# Designing a minibinder for a Crp/Fnr family regulator

The target is a Crp/Fnr family transcriptional regulator from Bacteroidota, or possibly one domain of it. The binder is a helical protein of 90 residues.

Target sequence: MVDPLEAYIRARISPNDTQLTDVLSAFVTRKVRRGEMLLQAGEVCQYCYFVAKGCIQVFVSTNGGTETSRDFVFENNWLTDIYGFANQQASQEFFRAVEPTVVRAIHRDQFGRMQQQVPQFEQIYRQILEQSYATTVYRVNTFMALDALDRVRWLMQHQPRILSRLSNKLVASYLGISPETLSRLKARL

Starting binder sequence: MSNLEKFEKAKEKFEKILEEMEEKYENDDDSTEELFKEFVKAFAEFLLDFKKDPSNDFDEFKKAFNIFVEVSELFDGLLILYFELKEEKE

Modelled complex:
Amino acid sequence: MVDPLEAYIRARISPNDTQLTDVLSAFVTRKVRRGEMLLQAGEVCQYCYFVAKGCIQVFVSTNGGTETSRDFVFENNWLTDIYGFANQQASQEFFRAVEPTVVRAIHRDQFGRMQQQVPQFEQIYRQILEQSYATTVYRVNTFMALDALDRVRWLMQHQPRILSRLSNKLVASYLGISPETLSRLKARL
Amino acid sequence: MSNLEKFEKAKEKFEKILEEMEEKYENDDDSTEELFKEFVKAFAEFLLDFKKDPSNDFDEFKKAFNIFVEVSELFDGLLILYFELKEEKE
């Protein structure tokens, strides 16, 4: 069985065998059911997650109960509350599996130990932050198009996995439109 | 001006725009499109400036990234307010 985390680590840093073993042993495997939460608003995030299979939704909920999706984290990508994890502050976000998901989870204490014991681990942390930057760039670019039809077109062109793997409800919550509006716009494309 | 000072100044600008948007929302004033456009343009410029940050020191990069996260949360807050107002009208 190919360990997606091992493949990721080997591709990004050049660990010796002992370092690789230490890094991989700092993670635990967690199976997450569809609809299961990894984080709820008000909690302090204690983990960084690597998505080995599946997809995790990052969203906020308003007082009216409307869910606004900020991100969808697919295979070979990281998920954490960057500010809250680092500073031990309560999250404003929810993490929910939208399909059966397998994550490799590292606790904050082990994350800190890896930063000290394996110098190359800083490269992984930098990549986690750079992934967050890239996600934000895609989201801003989506909303540069104020017309909803153009937002759907931009999403099709630059993040087609979101449209192809996720329900209309989830995609609509990311684009800031209703599912009914999204259905009408998709019919025009 | 240092990169951190530039980013803090950008954060202050975003806070002011969000405050104005919240006032319009609370007063049922739906004239928000120009504020939204202003915010999105300013945030796009901030992202370009952040990308140009040549910090090789990872501790300095993390400090700058904390500001980035705070500004990104302001952006998402503004998105929520703006699109909730538009959903009410549709």

The site follows a target helix that presents Tyr125, Leu129, Tyr133, Val140 and Phe143, with Ile82, Tyr83 and the positively charged Arg70 and Arg139 nearby. The binder meets it with helices 2 and 3. Every structure and outcome here is a model prediction, not an experimental result. Each trial modifies the current lead, initially the starting binder.

## Trial 1: F36Y, F65M, F75E

Binder Phe36 rests on target Leu146, Phe65 on Ile82, Leu129, Ser132 and Tyr133, and Phe75 on Val140. The substitutions yield a binder predicted to grip less firmly, and they are dropped.

The pose shifts. Tyr36 finds no steady partner, Met65 keeps only target Leu129, and Glu75 forms salt bridges with Arg70 and Arg139. The new charge pairing may not repay the lost nonpolar packing.

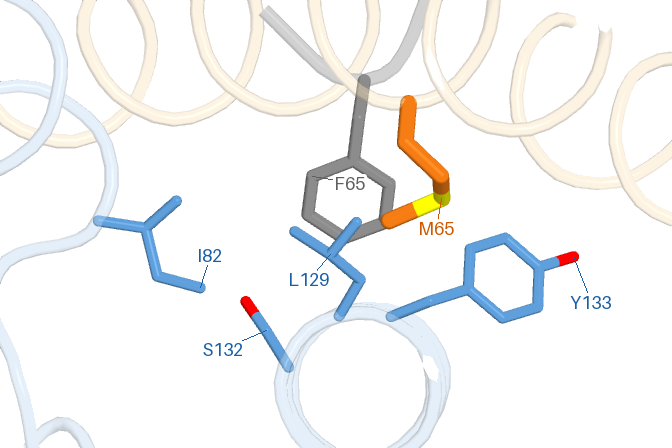
F65M beside target Ile82, Leu129, Ser132 and Tyr133, with the old side chain gray, the new one orange and target residues blue. Here and below, any dashes link polar atoms that lie close in one sampled model; the description keeps to bonds found in a majority of the models.

## Trial 2: E33I, F36E, I80Q

Binder Glu33 grazes target Leu146, Phe36 packs against it, and Ile80 brushes Val60, Thr62 and Thr68. Following these substitutions, predicted binding is greatly reduced, so the lead stands.

The variant cannot be placed confidently, leaving no contacts to explain the loss. A charge against target Leu146 is one plausible liability.

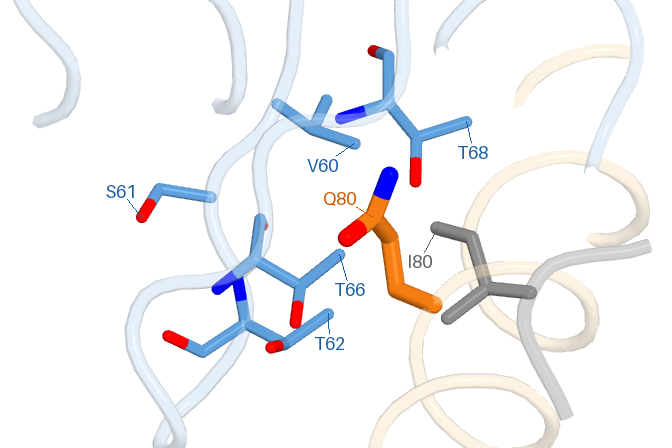
I80Q, laid onto the earlier pose, near target Val60, Thr62 and Thr68.

## Trial 3: F65N, S72D

Binder Phe65 lies among target Ile82, Leu129, Ser132 and Tyr133, while Ser72 just reaches Thr136. The predicted outcome is an improvement, and this variant becomes the current lead.

In a shifted pose, Asp72 forms a salt bridge with target Arg70 and a hydrogen bond to Thr136, despite lying near the like-charged Glu93. Asn65 retains only Leu129. The aspartate seems the likelier source of the gain, though neither substitution is tested alone.

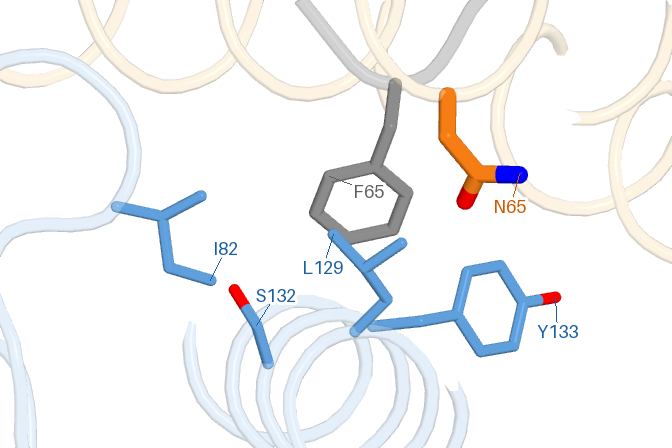
F65N among target Ile82, Leu129, Ser132 and Tyr133.

## Trial 4: F61W, D76S, L79H

Binder Phe61 touches target Arg126, and Leu79 touches Arg70 and Phe143. Asp76 pairs with Arg70 and lies against Val60, Gln92 and Glu93. These substitutions are predicted to impair binding and are discarded.

Trp61 adds target Leu129, Ser76 keeps only a hydrogen bond to Arg70, and His79 meets Thr68 and Phe143. Serine's short reach and histidine's polarity beside an aromatic ring could each contribute.

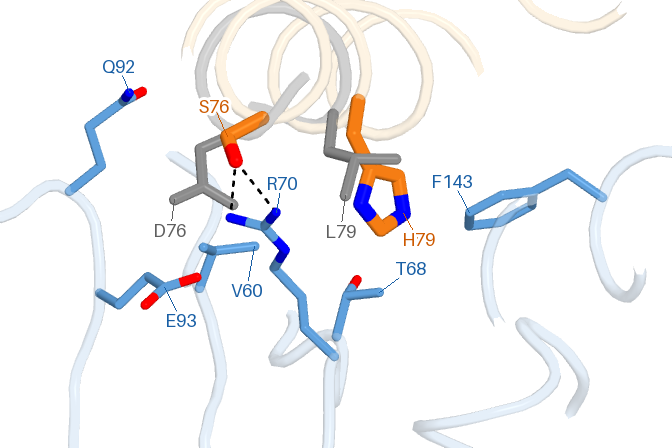
D76S and L79H near target Val60, Thr68, Arg70 and Phe143.

## Trial 5: F36Y, E73I, D76Q, G77H

Binder Phe36 now packs against target Phe143, and Asp76 pairs with Arg70. Glu73 contacts Tyr83 and hydrogen-bonds to Gln92, which Gly77 skims. Here the prediction is that binding improves, and all four substitutions join the current lead.

Tyr36 hydrogen-bonds to the backbone of target Phe143 and also reaches Leu146. Gln76 hydrogen-bonds to Arg139 and the Thr68 backbone, while Ile73 and His77 only graze Gln92. Removing binder acids near target Asp81 and Glu93 may also help. F36Y was part of the loss in trial 1, so its value may depend on context.

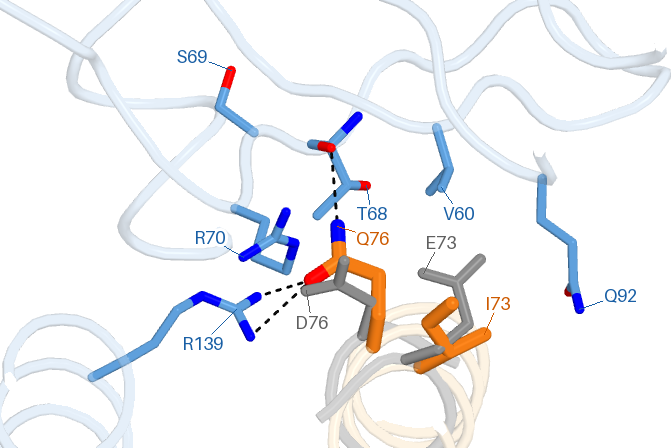
D76Q and E73I near target Thr68, Arg70, Gln92 and Arg139, with the old binder laid onto the new pose.

## Trial 6: K51V, N66L, E70I, E87W

Binder Lys51 lies against target Tyr133, Asn66 and Glu70 against Tyr83, and Glu87 just reaches Gly176, Ile177 and Ser178. The predicted verdict is strongly unfavorable, and the lead is kept.

No reliable pose emerges, so the cause is unclear. Every substitution makes a polar position hydrophobic, which may suit a partly exposed rim poorly.

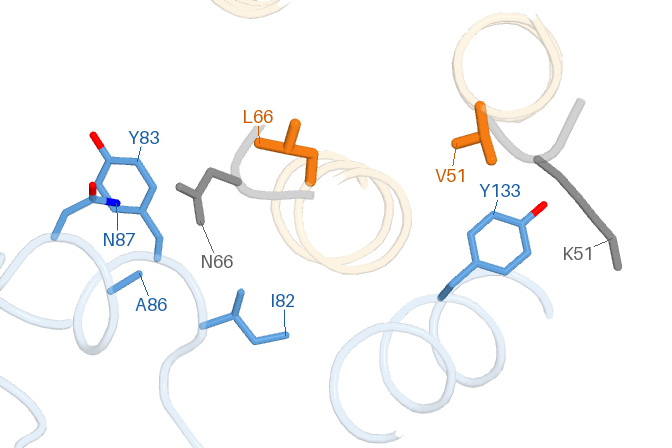
N66L and K51V, laid onto the earlier pose, near target Tyr83 and Tyr133.

## Trial 7: N56D, F75Y, L79F

Binder Asn56 brushes target Arg126, Phe75 covers Val140 and Phe143, and Leu79 also meets Phe143. The resulting binder is predicted to grip far less firmly and is set aside.

Asp56 remains peripheral. Tyr75 moves to target Met144 and Arg151, and Phe79 to Arg151, Leu175 and Gly176. Both leave Phe143, and binder Tyr36 loses its hydrogen bond, suggesting that the larger side chains do not fit here.

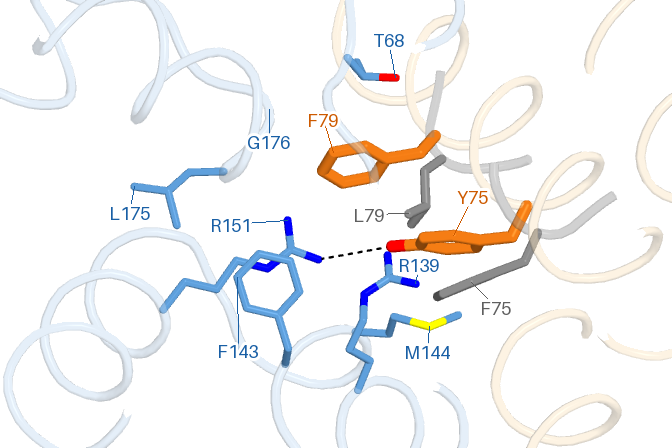
L79F and F75Y near target Phe143, Met144, Arg151 and Leu175.

## Trial 8: V40I, F58L, N65F, H77K

Binder Val40 touches target Met144, Phe58 spans Glu122, Tyr125 and Arg126, Asn65 meets Leu129, and His77 skims Gln92. Predicted binding is essentially unaltered, and the lead stays.

Phe65 regains target Ile82, Ser132 and Tyr133, but Leu58 keeps only Glu122. Ile40 stays on Met144, and Lys77 hydrogen-bonds to Gln92. Restoring one ring may offset removing the other.

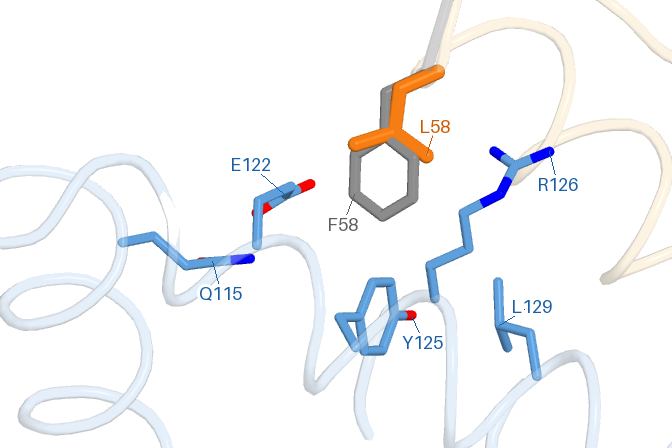
F58L beside target Glu122, Tyr125 and Arg126.

## Trial 9: L47Q, V69A, H77N, I80Q

Binder Leu47 nestles against target Tyr133, Thr136, Val137 and Val140. Val69 meets Ile82, His77 skims Gln92, and Ile80 rests on Val60, Thr62 and Thr68. The computed outcome is a large loss, so nothing carries forward.

Gln47 hydrogen-bonds to target Tyr133 but loses Thr136 and Val140, and Gln80 trades packing for a hydrogen bond to the Thr66 backbone. Ala69 keeps Ile82, and Asn77 hydrogen-bonds to Gln92. The added hydrogen bonds probably cannot replace close hydrophobic packing.

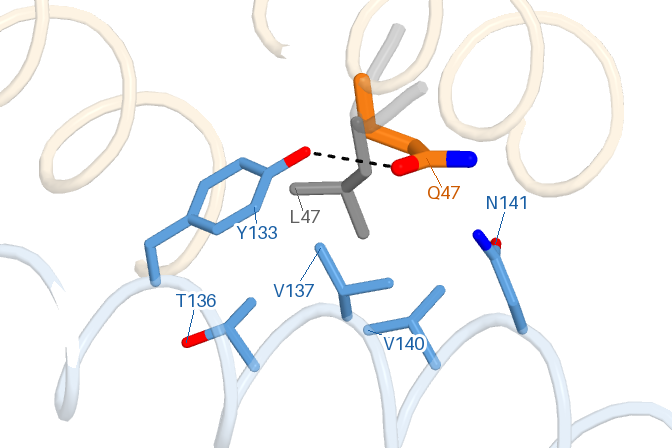
L47Q against target Tyr133, Thr136, Val137 and Val140.

## Trial 10: L48F, K51R, F58M, L79D

Binder Leu48 grazes target Tyr133, and Lys51 packs against it. Phe58 spans Glu122, Tyr125 and Arg126, while Leu79 meets Phe143. These substitutions are predicted to impair binding severely and are rejected.

Without a trustworthy pose, blame is uncertain. Aspartate against target Phe143 is a suspect, since a charge gives up favorable contact with water when it is buried.

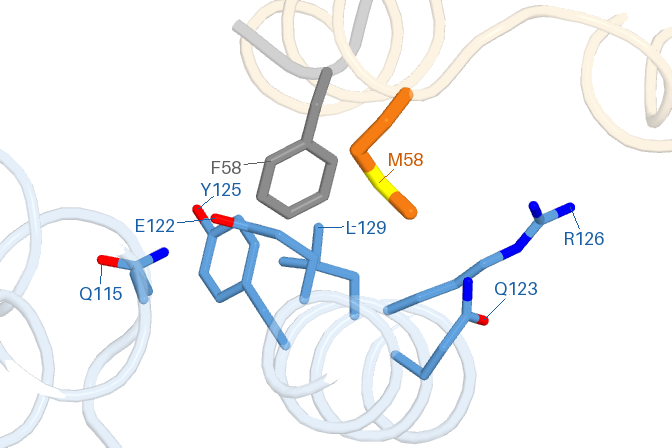
F58M near target Glu122, Tyr125, Arg126 and Leu129.

## Trial 11: V40I, V69N

Binder Val40 sits on target Met144, and Val69 on Ile82. The modelled result is that binding deteriorates, leaving the lead in place.

Ile40 adds target Phe143, while Asn69 keeps Ile82 and hydrogen-bonds to the Tyr83 backbone. Binder Tyr36 loses its hydrogen bond. Because V40I appeared in a neutral trial, the polar asparagine beside Ile82 is the likelier cause.

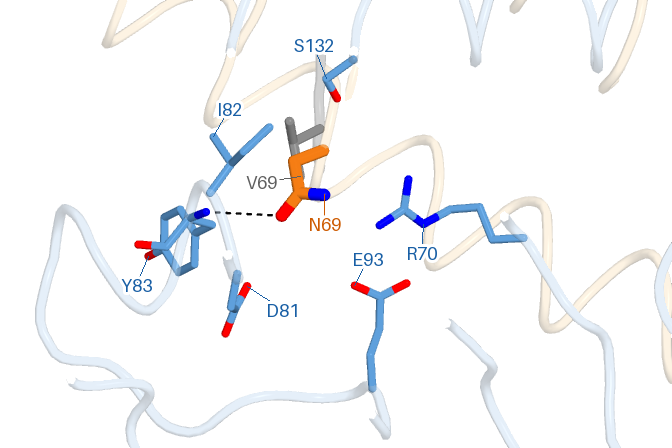
V69N near target Ile82 and Tyr83.

## Trial 12: V40S, E84L

Binder Val40 contacts target Met144, while Glu84 lightly touches Thr62 and Thr66. The predicted verdict is very unfavorable, and both substitutions are dropped.

Ser40 still meets target Met144, and Leu84 reaches Thr66, Gly176 and Ile177. However, binder Leu47 and Lys51 stop packing against Tyr133. Either substitution might unsettle helix 2, and the new peripheral contacts apparently cannot compensate.

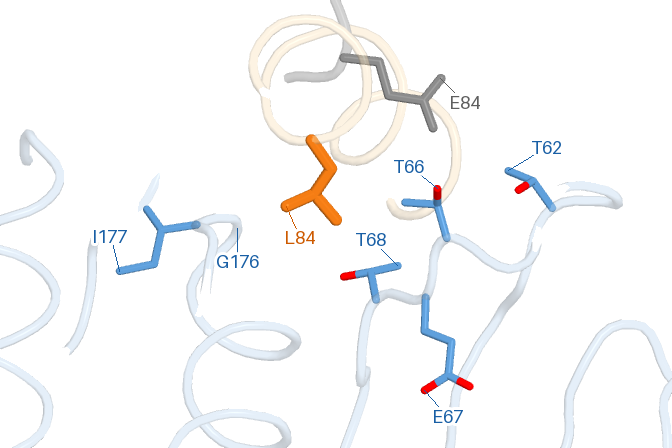
E84L near target Thr62, Thr66, Gly176 and Ile177.

## Trial 13: F43W, L47W, Q76S

Binder Phe43 and Leu47 share target Thr136 and Val140, with Leu47 also on Tyr133 and Val137. Gln76 hydrogen-bonds to Arg139 and the Thr68 backbone. This set yields a much weaker predicted grip and is not kept.

The binder's position is too uncertain to read contacts from. The tryptophans may overcrowd the center, and serine at 76 also accompanied the loss in trial 4.

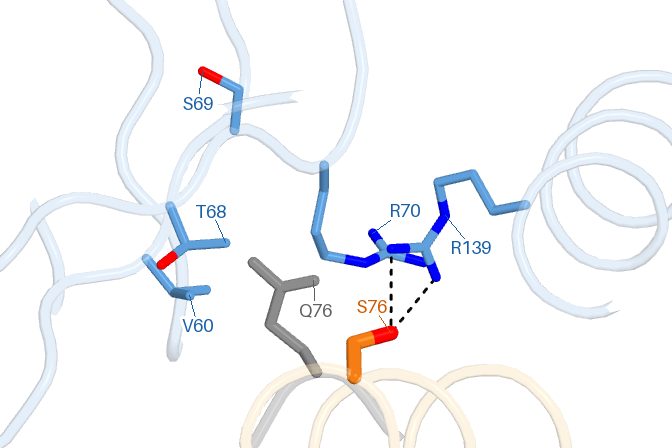
Q76S near target Thr68, Arg70 and Arg139.

## Trial 14: P54F, N65F, Q76D

Binder Pro54, in a loop, has no steady target partner. Asn65 touches target Leu129, and Gln76 contacts Val60, Thr68 and Arg139. Predicted binding is enhanced, making this variant the current lead.

Phe54 packs against target Glu130 and Tyr133. Phe65 recovers Ile82, Ser132 and Tyr133, this time with binder Phe58 in place, and Asp76 forms salt bridges with Arg70 and Arg139. Fuller aromatic packing and matched charges probably contribute, though their shares are unknown.

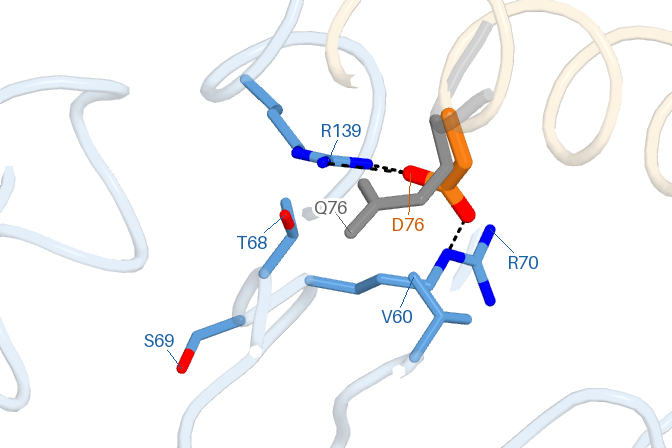
Q76D near target Thr68, Arg70 and Arg139.

## Trial 15: V40I, K51E, E87K

Binder Val40 touches target Met144, Lys51 lies along Tyr133, and Glu87 has no steady contact. The computed outcome is no real change, so the lead remains.

Ile40 keeps target Met144, Glu51 only grazes Tyr133, and Lys87 hydrogen-bonds to Thr66. These positions seem tolerant of the substitutions, although small effects could cancel.

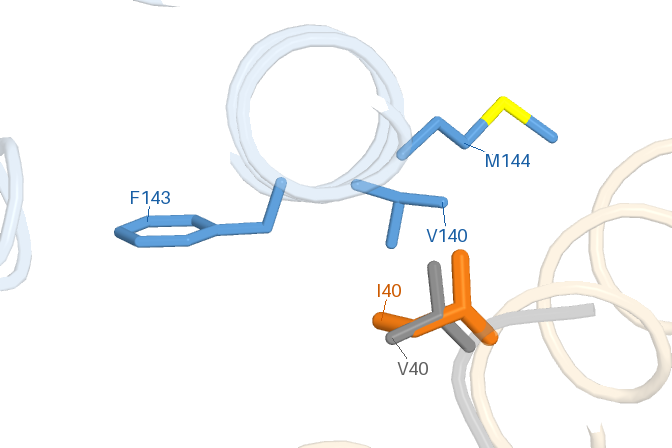
V40I beside target Val140, Phe143 and Met144.

## The final design

The best design comes from trial 14. It has a confidently modelled interface and is predicted to bind far better than the starting binder. It carries F36Y, P54F, S72D, E73I and G77H, with positions 65 and 76 back at their original residues.

Final binder sequence: MSNLEKFEKAKEKFEKILEEMEEKYENDDDSTEELYKEFVKAFAEFLLDFKKDFSNDFDEFKKAFNIFVEVDILFDHLLILYFELKEEKE

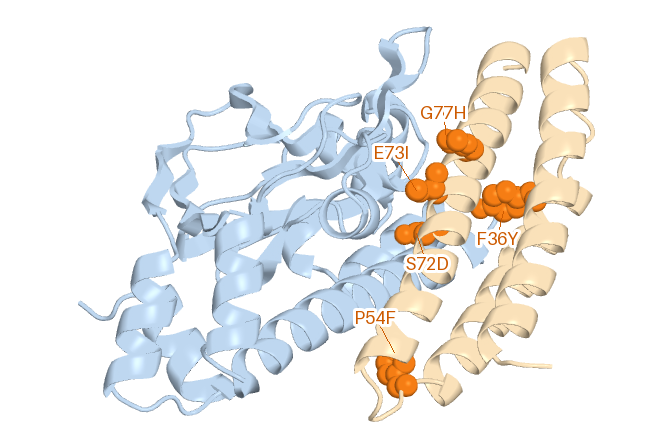
The final complex, with the target pale blue, the binder pale orange and side chains that differ from the start as orange spheres.

## What this target wants from a binder

The predictions favor a continuous hydrophobic face along the target helix. Binder Phe43 and Leu47 cover target Thr136 and Val140, while Leu47, Phe50, Phe54, Phe65 and Phe68 surround Tyr133. Binder Phe58 extends this face to target Tyr125. At the other end, binder Tyr36, Phe75, Leu79 and Phe83 gather around target Phe143, and valine or isoleucine at 40 meets Met144.

Beside that face, the predictions favor aspartates at binder positions 72 and 76, facing target Arg70 and Arg139. Glutamine also serves at 76, whereas serine appears only in weaker designs.

They disfavor polar replacements at binder positions 40, 47, 69, 75, 79 and 80, larger rings at 43, 47, 75 and 79, and wholesale hydrophobic replacement of the polar rim. Since substitutions always come in groups, these preferences remain inferences about individual positions.